# Designing a minibinder against a Shewanella VOC family protein

The target is a VOC family protein from Shewanella.

Target sequence: MKLNLLGLDHIVLLCADVGVMEHFYVEVLGCSVARRTESLLQLRAGTALIDLKPATFLPAQSRLDHFCLQYQPVAEQALLAHLDAHKVPRGEFESRFGAQGQGLSLYIQDPEGNRIELKPSSGA

Starting binder: DEEKKELIRKKMRKLRKKYPKLLQSVKLYIKSYFEDPNSTLEDLIKGLEIFKRIFGKLNKNFKKEVKKLIKEVR

Co-folded model of the target and the binder:
Amino acid sequence: MKLNLLGLDHIVLLCADVGVMEHFYVEVLGCSVARRTESLLQLRAGTALIDLKPATFLPAQSRLDHFCLQYQPVAEQALLAHLDAHKVPRGEFESRFGAQGQGLSLYIQDPEGNRIELKPSSGA
Amino acid sequence: DEEKKELIRKKMRKLRKKYPKLLQSVKLYIKSYFEDPNSTLEDLIKGLEIFKRIFGKLNKNFKKEVKKLIKEVR
């Protein structure tokens, strides 16, 4: 018997403020709302979900260093201008290895400090 | 608006010193909103509102201090 994983289905982020986080993931990163309940907001990022779950306790440091989101390629300068217009902290594009191999990627942060890597898909 | 921007920046430096563990994860957001010379007063107030919402739920004293500052500069 060999388990054959097909990919990440979703992740769950604990949020101090779901509304601030929703605005970021929807308006800045372009996620769409997949499902909204009283206890959970589920956002769609391609084939996966990013769940925003309200919490009253947040640890000072996460054991998750970052996660990476693939995006449909756009001009690097256009992406940087978009992030800067929204006051999103970001680094510079640097070569990094990911699921589709070596390529340029960019670190950013969401408003609650989660570290996100943005890497353009190489499969076009 | 420069006087109000400097008041906000001065207070934010004090808040970072007073609440270092609370604000540790968003050091770069603090720099992006408050330490960028191109930030407008509106940008600074937006940053204060965001941090009040996020960290006000985690620390009541921080919430009170930020609420007072917003009121003082509006």

All structures and binding outcomes here are computed predictions, not measurements.

## 1. Ser39Gln

Problem: The binder's loop residue Ser39 hydrogen-bonds to target Lys87. Can the longer glutamine do the same job?

Solution: The variant ranks far lower than the starting design and has no reliable pose. The loop may need a short side chain to meet the lysine.

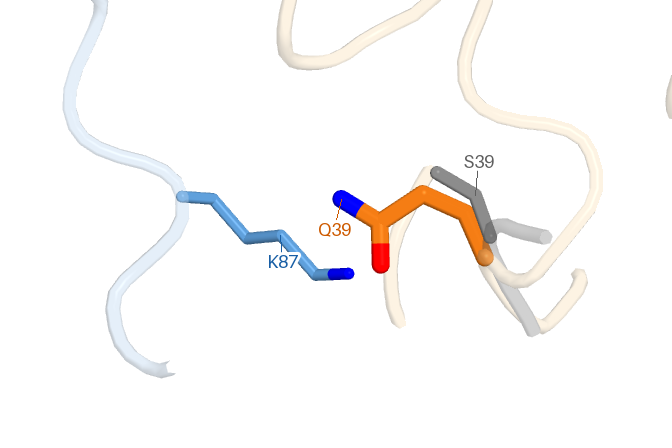
Ser39Gln beside target Lys87, with the old side chain gray, the new one orange and target residues blue. These views use one predicted model apiece and draw its polar contacts as dashes; a bond that most other predictions lack is treated as absent in the text.

## 2. Arg53Asn and Lys57Glu

Problem: In binder helix 4, Arg53 and Lys57 both form salt bridges with target Asp17. Arg53 also touches target Val20, and Lys57 hydrogen-bonds to the target's Ala16 backbone. What happens with an amide and an acid here?

Solution: Predicted binding is much weaker, and the placement is uncertain. Both positive charges are gone, and glutamate probably repels the aspartate.

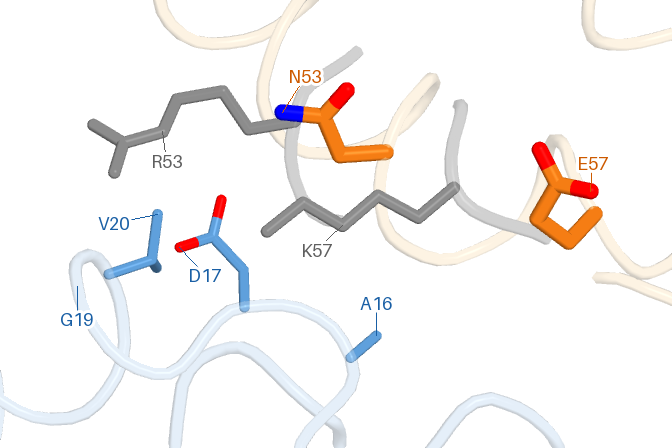
Arg53Asn and Lys57Glu near target Ala16, Asp17 and Val20.

## 3. Tyr33Gln

Problem: Tyr33, in binder helix 3, rests against target Lys87. Does it need its ring?

Solution: The variant underperforms in silico. Gln33 only grazes Lys87. Binder Ser32 and Ile50 gain contacts, but Leu28 and Tyr29 lose some. A broad ring likely supports the lysine's hydrocarbon stem better.

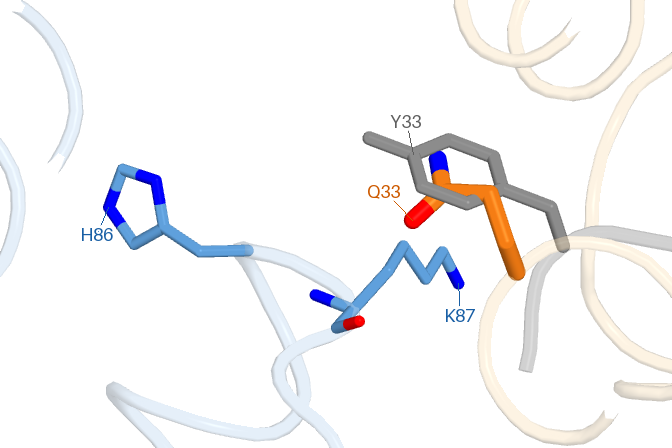
Tyr33Gln beside target His86 and Lys87.

## 4. Asp36Glu, Arg53Phe and Ile54Met

Problem: Binder loop residue Asp36 pairs with target Lys87, and Arg53 with target Asp17. Ile54, in helix 4, contacts target Val20, Pro111 and Glu112. How do a longer acid and two different hydrophobic side chains fare?

Solution: They rank far lower, with no dependable pose. Phenylalanine cannot form a salt bridge, a plausible cost, though any of the three could contribute.

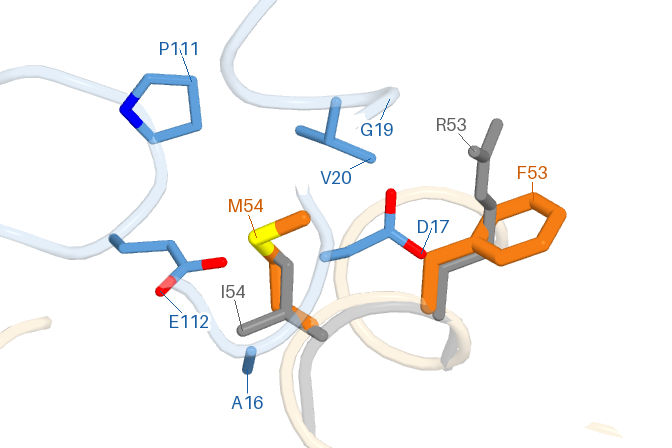
Ile54Met and Arg53Phe, overlaid on the earlier design's pose, near target Asp17, Val20, Pro111 and Glu112.

## 5. Arg53Tyr and Lys57Arg

Problem: Binder Arg53 and Lys57 share target Asp17. Is one positive charge, an arginine at 57, enough?

Solution: The variant is predicted to bind much more weakly and cannot be placed with confidence. Every variant lacking Arg53 so far drops sharply, suggesting that it matters, although none changes it alone.

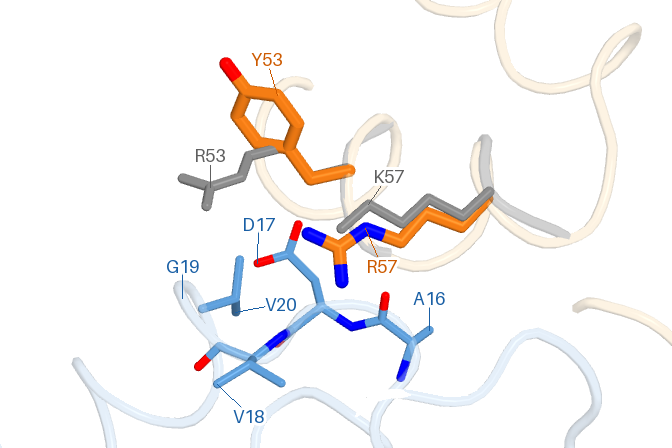
Arg53Tyr and Lys57Arg, overlaid on the earlier design's pose, near target Ala16, Asp17 and Val20.

## 6. Tyr29Glu

Problem: Tyr29, in binder helix 3, contacts target Val88, Pro89, Gln109, Asp110 and Pro111, and hydrogen-bonds to the Gln109 backbone. Can glutamate stand in?

Solution: It underperforms badly in silico, yielding no trustworthy pose. Glutamate probably cannot cover this largely nonpolar patch, and it brings negative charge near target Asp110.

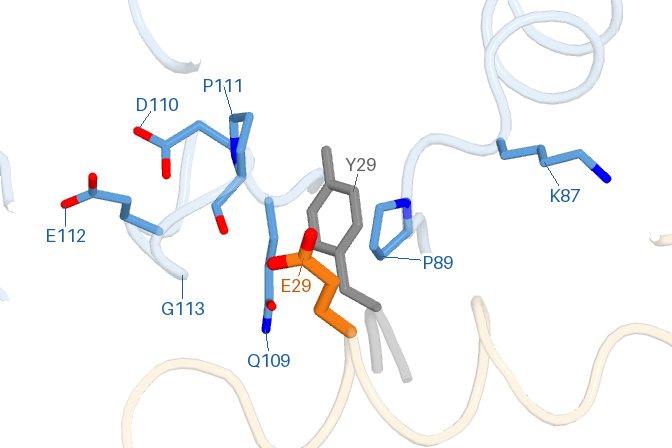
Tyr29Glu among target Pro89, Gln109, Asp110 and Pro111.

## 7. Leu28Val and Lys57Tyr

Problem: Leu28, in binder helix 3, lies against target Pro89 and Gln109, while Lys57 engages target Ala16 and Asp17. What do valine and tyrosine bring?

Solution: The pair ranks far lower, and its pose is unresolved. Valine's branching suits helices poorly and tyrosine removes a charge, so either could be responsible.

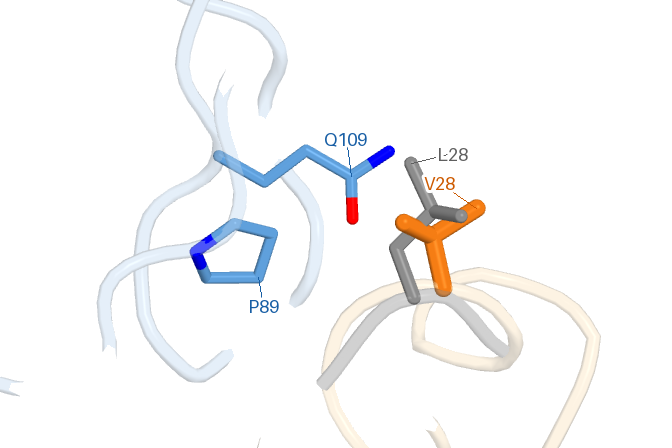
Leu28Val beside target Pro89 and Gln109.

## 8. Leu28Ala and Leu58Met

Problem: Binder Leu28 touches target Pro89 and Gln109, and the binder's Leu58, in helix 4, touches target Ala16. What follows from shrinking one and making the other more flexible?

Solution: The variant outperforms the start in silico and becomes the current lead. Ala28 keeps the Pro89 contact, while Met58 now meets the target's own Leu58. Alanine favors helices and methionine adapts readily to nonpolar surfaces, but their contributions cannot be separated.

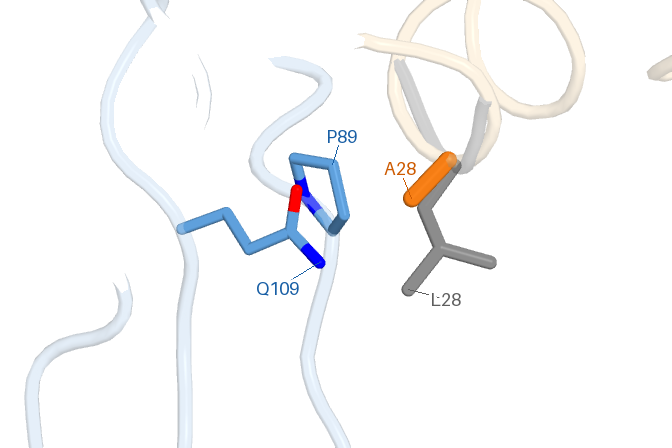
Leu28Ala beside target Pro89 and Gln109.

## 9. Asp43Asn

Problem: Asp43, in binder helix 4, sits against target Lys87. Does a neutral residue of similar shape serve?

Solution: Asn43 ranks far below the current lead, with no reliable pose. Negative charge near the lysine may matter even without a steady salt bridge.

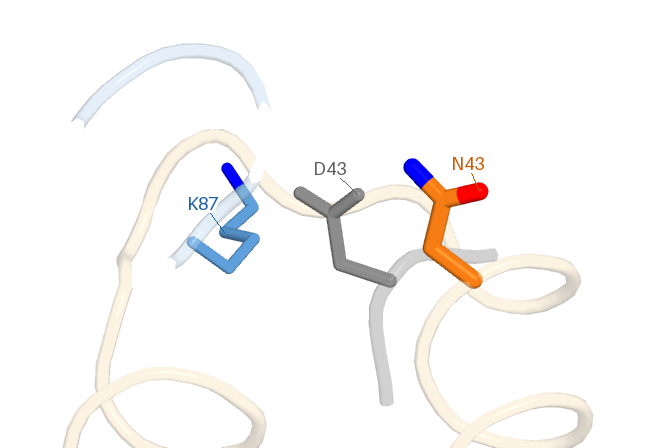
Asp43Asn beside target Lys87.

## 10. Ala28Glu and Asp43Glu

Problem: Binder Ala28 contacts target Pro89, and Asp43 contacts target Lys87. How does glutamate fare at both positions?

Solution: Much weaker binding is predicted. Glu28 still touches Pro89 and Glu43 forms a salt bridge with Lys87, while binder Lys57 loses its bridge to target Asp17. Charge beside the proline may be costly, but the contacts do not clearly explain so large a drop.

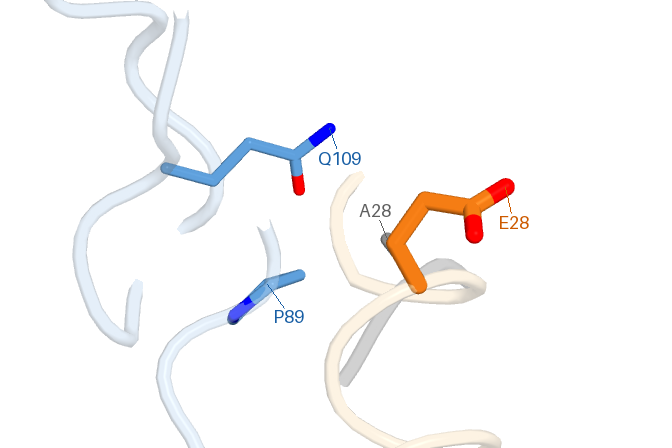
Ala28Glu beside target Pro89 and Gln109.

## 11. Ser32Asn

Problem: Ser32, in binder helix 3, leans on target Lys87. What does an amide offer here?

Solution: This variant ranks higher and takes over as the current lead. Asn32 keeps the contact and adds hydrogen bonds to the backbone of target Lys87 and Val88, which likely account for the gain.

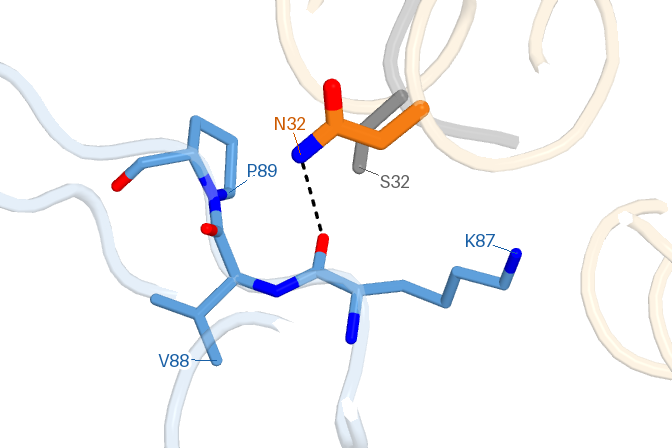
Ser32Asn beside target Lys87, Val88 and Pro89.

## 12. Asp36Glu and Ser39Trp

Problem: Binder Asp36 forms a salt bridge with target Lys87, and Ser39 hydrogen-bonds to it. Can their loop take larger residues?

Solution: The variant falls far below the current lead in silico, and no convincing pose emerges. Crowding at 39 would fit the earlier glutamine result, though Glu36 may share the blame.

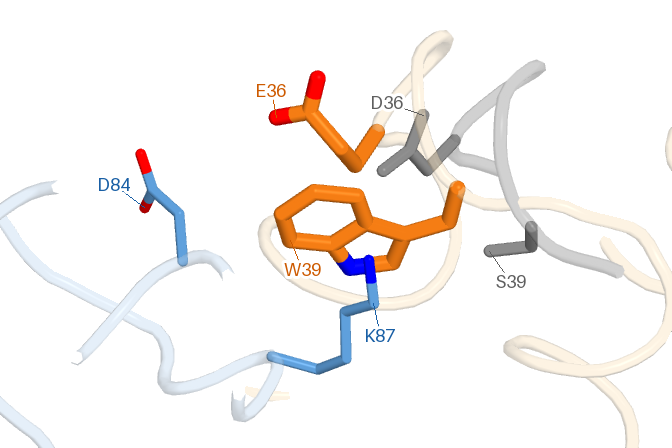
Ser39Trp and Asp36Glu near target Asp84 and Lys87.

## 13. Asn32Ser, Leu44Met and Ile50Met

Problem: Binder Asn32 hydrogen-bonds to the backbone of target Lys87 and Val88. In helix 4, Leu44 has no steady target contact and Ile50 only brushes target Val20. What comes of restoring serine and adding two methionines?

Solution: The variant is predicted to bind more tightly and is the new current lead. Ser32 hydrogen-bonds to Lys87 through both backbone and side chain. Met50 packs against target Val20 and Pro111, Met44 makes no lasting contact, and binder Asp43 loses its hold on Lys87. Met50's reach into a nonpolar patch is a plausible reason, but no variant tests it alone.

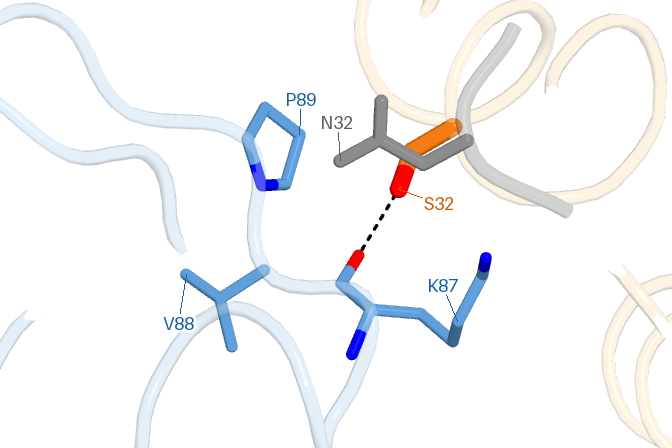
Asn32Ser beside target Lys87, Val88 and Pro89.

## 14. Asp36Ile and Ile54Val

Problem: Binder Asp36 pairs with target Lys87, and Ile54 contacts target Val20, Pro111 and Glu112. Can the first turn nonpolar and the second lose a carbon?

Solution: The result ranks far lower. Ile36 makes no steady contact and Val54 no longer reaches Pro111. Binder Asp43 regains its salt bridge with Lys87, but Ser32 loses the hydrogen bond from its own backbone. Lost charge pairing and thinner packing may both count.

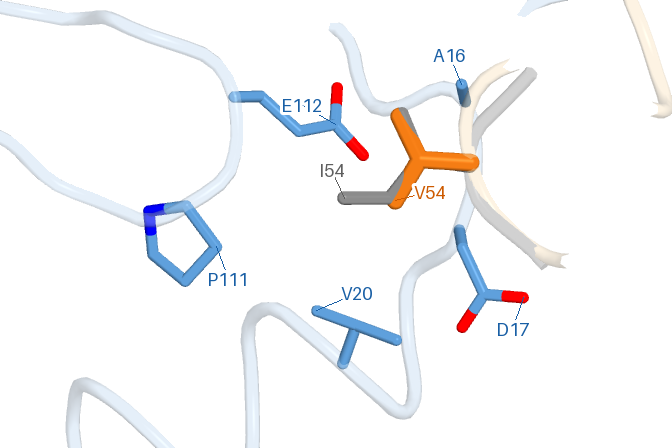
Ile54Val near target Val20, Pro111 and Glu112.

## 15. Met50Ile and Ile54Ala

Problem: Binder Met50 and Ile54 both cover target Val20 and Pro111, with Ile54 also touching Glu112. Will shorter side chains suffice?

Solution: The variant underperforms by a wide margin in silico. Ile50 merely skims Val20 and Pro111, and Ala54 makes only glancing contact with target Ala16, Asp17 and Glu112. The nonpolar patch is probably left underfilled.

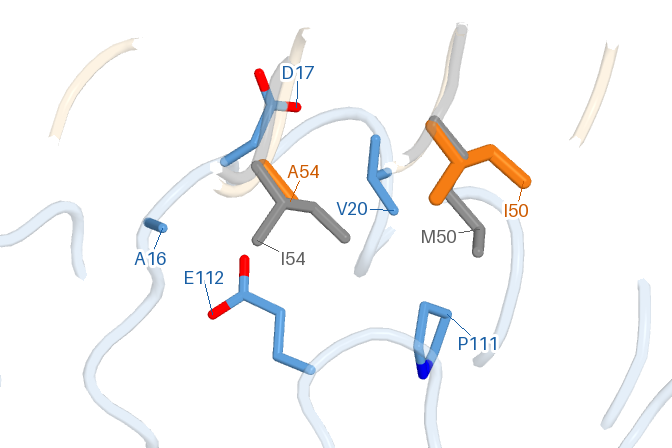
Ile54Ala and Met50Ile near target Val20, Pro111 and Glu112.

## 16. Lys11Glu, Gln24Lys and Ser32Gly

Problem: In the binder, Lys11 of helix 1 has no steady target contact, Gln24 of helix 2 grazes target Gln61, and Ser32 hydrogen-bonds to target Lys87. What do two charge changes and a glycine do?

Solution: Weaker binding is predicted, so the current lead stands. Neither Glu11 nor Lys24 holds a target contact, and binder Asp43 again touches Lys87. Gly32 keeps the backbone's hydrogen bond but lacks the side chain's. That loss, or glycine's tendency to loosen helices, may contribute.

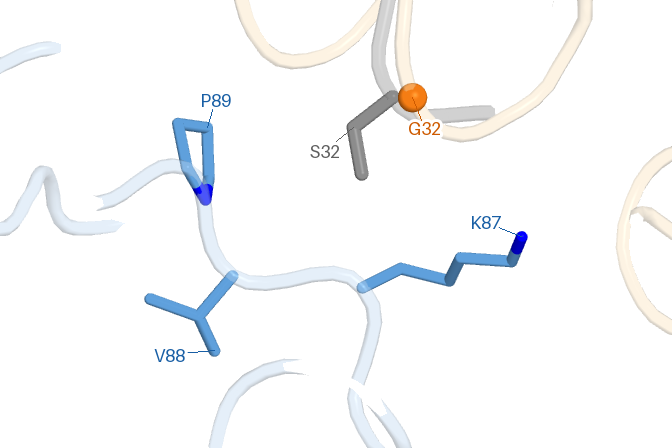
Ser32Gly beside target Lys87, Val88 and Pro89.

## What this target wants

The best design is variant 13, which carries Leu28Ala, Leu44Met, Ile50Met and Leu58Met, with position 32 back at serine. It ranks far higher than the start, and its predicted interface is confident.

Final binder: DEEKKELIRKKMRKLRKKYPKLLQSVKAYIKSYFEDPNSTLEDMIKGLEMFKRIFGKMNKNFKKEVKKLIKEVR

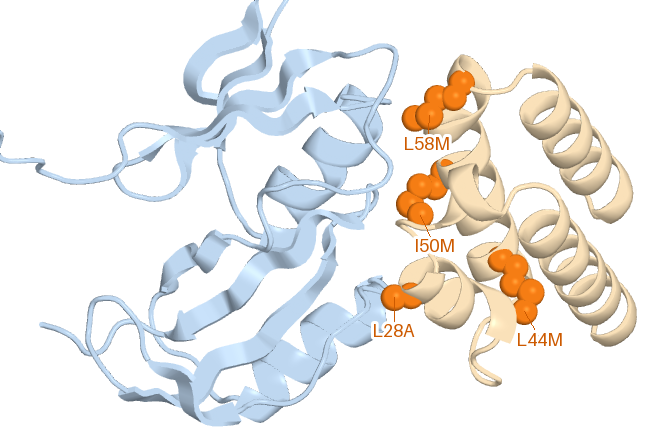
The final complex, with the target pale blue, the binder pale orange and side chains that differ from the start as orange spheres.

The predictions favor surrounding target Lys87 with the binder's Tyr33 ring, acidic Asp36 and Asp43, small polar Ser39, and a compact hydrogen-bonding residue, serine or asparagine, at 32. They also favor binder Tyr29 across the patch around target Pro89 and Pro111, with alanine beside it at 28.

On binder helix 4, the favored arrangement has Met50 and Ile54 covering target Val20 and Pro111, and Arg53 pairing with target Asp17. Lys57 is worth keeping too, although it makes no steady contact in the final model. Support for these helix 4 choices comes only from combined substitutions.

The predictions argue against replacing either interface tyrosine with a smaller polar residue, enlarging position 39, removing the charges that face target Lys87 and Asp17, or shortening the side chains at 50 and 54.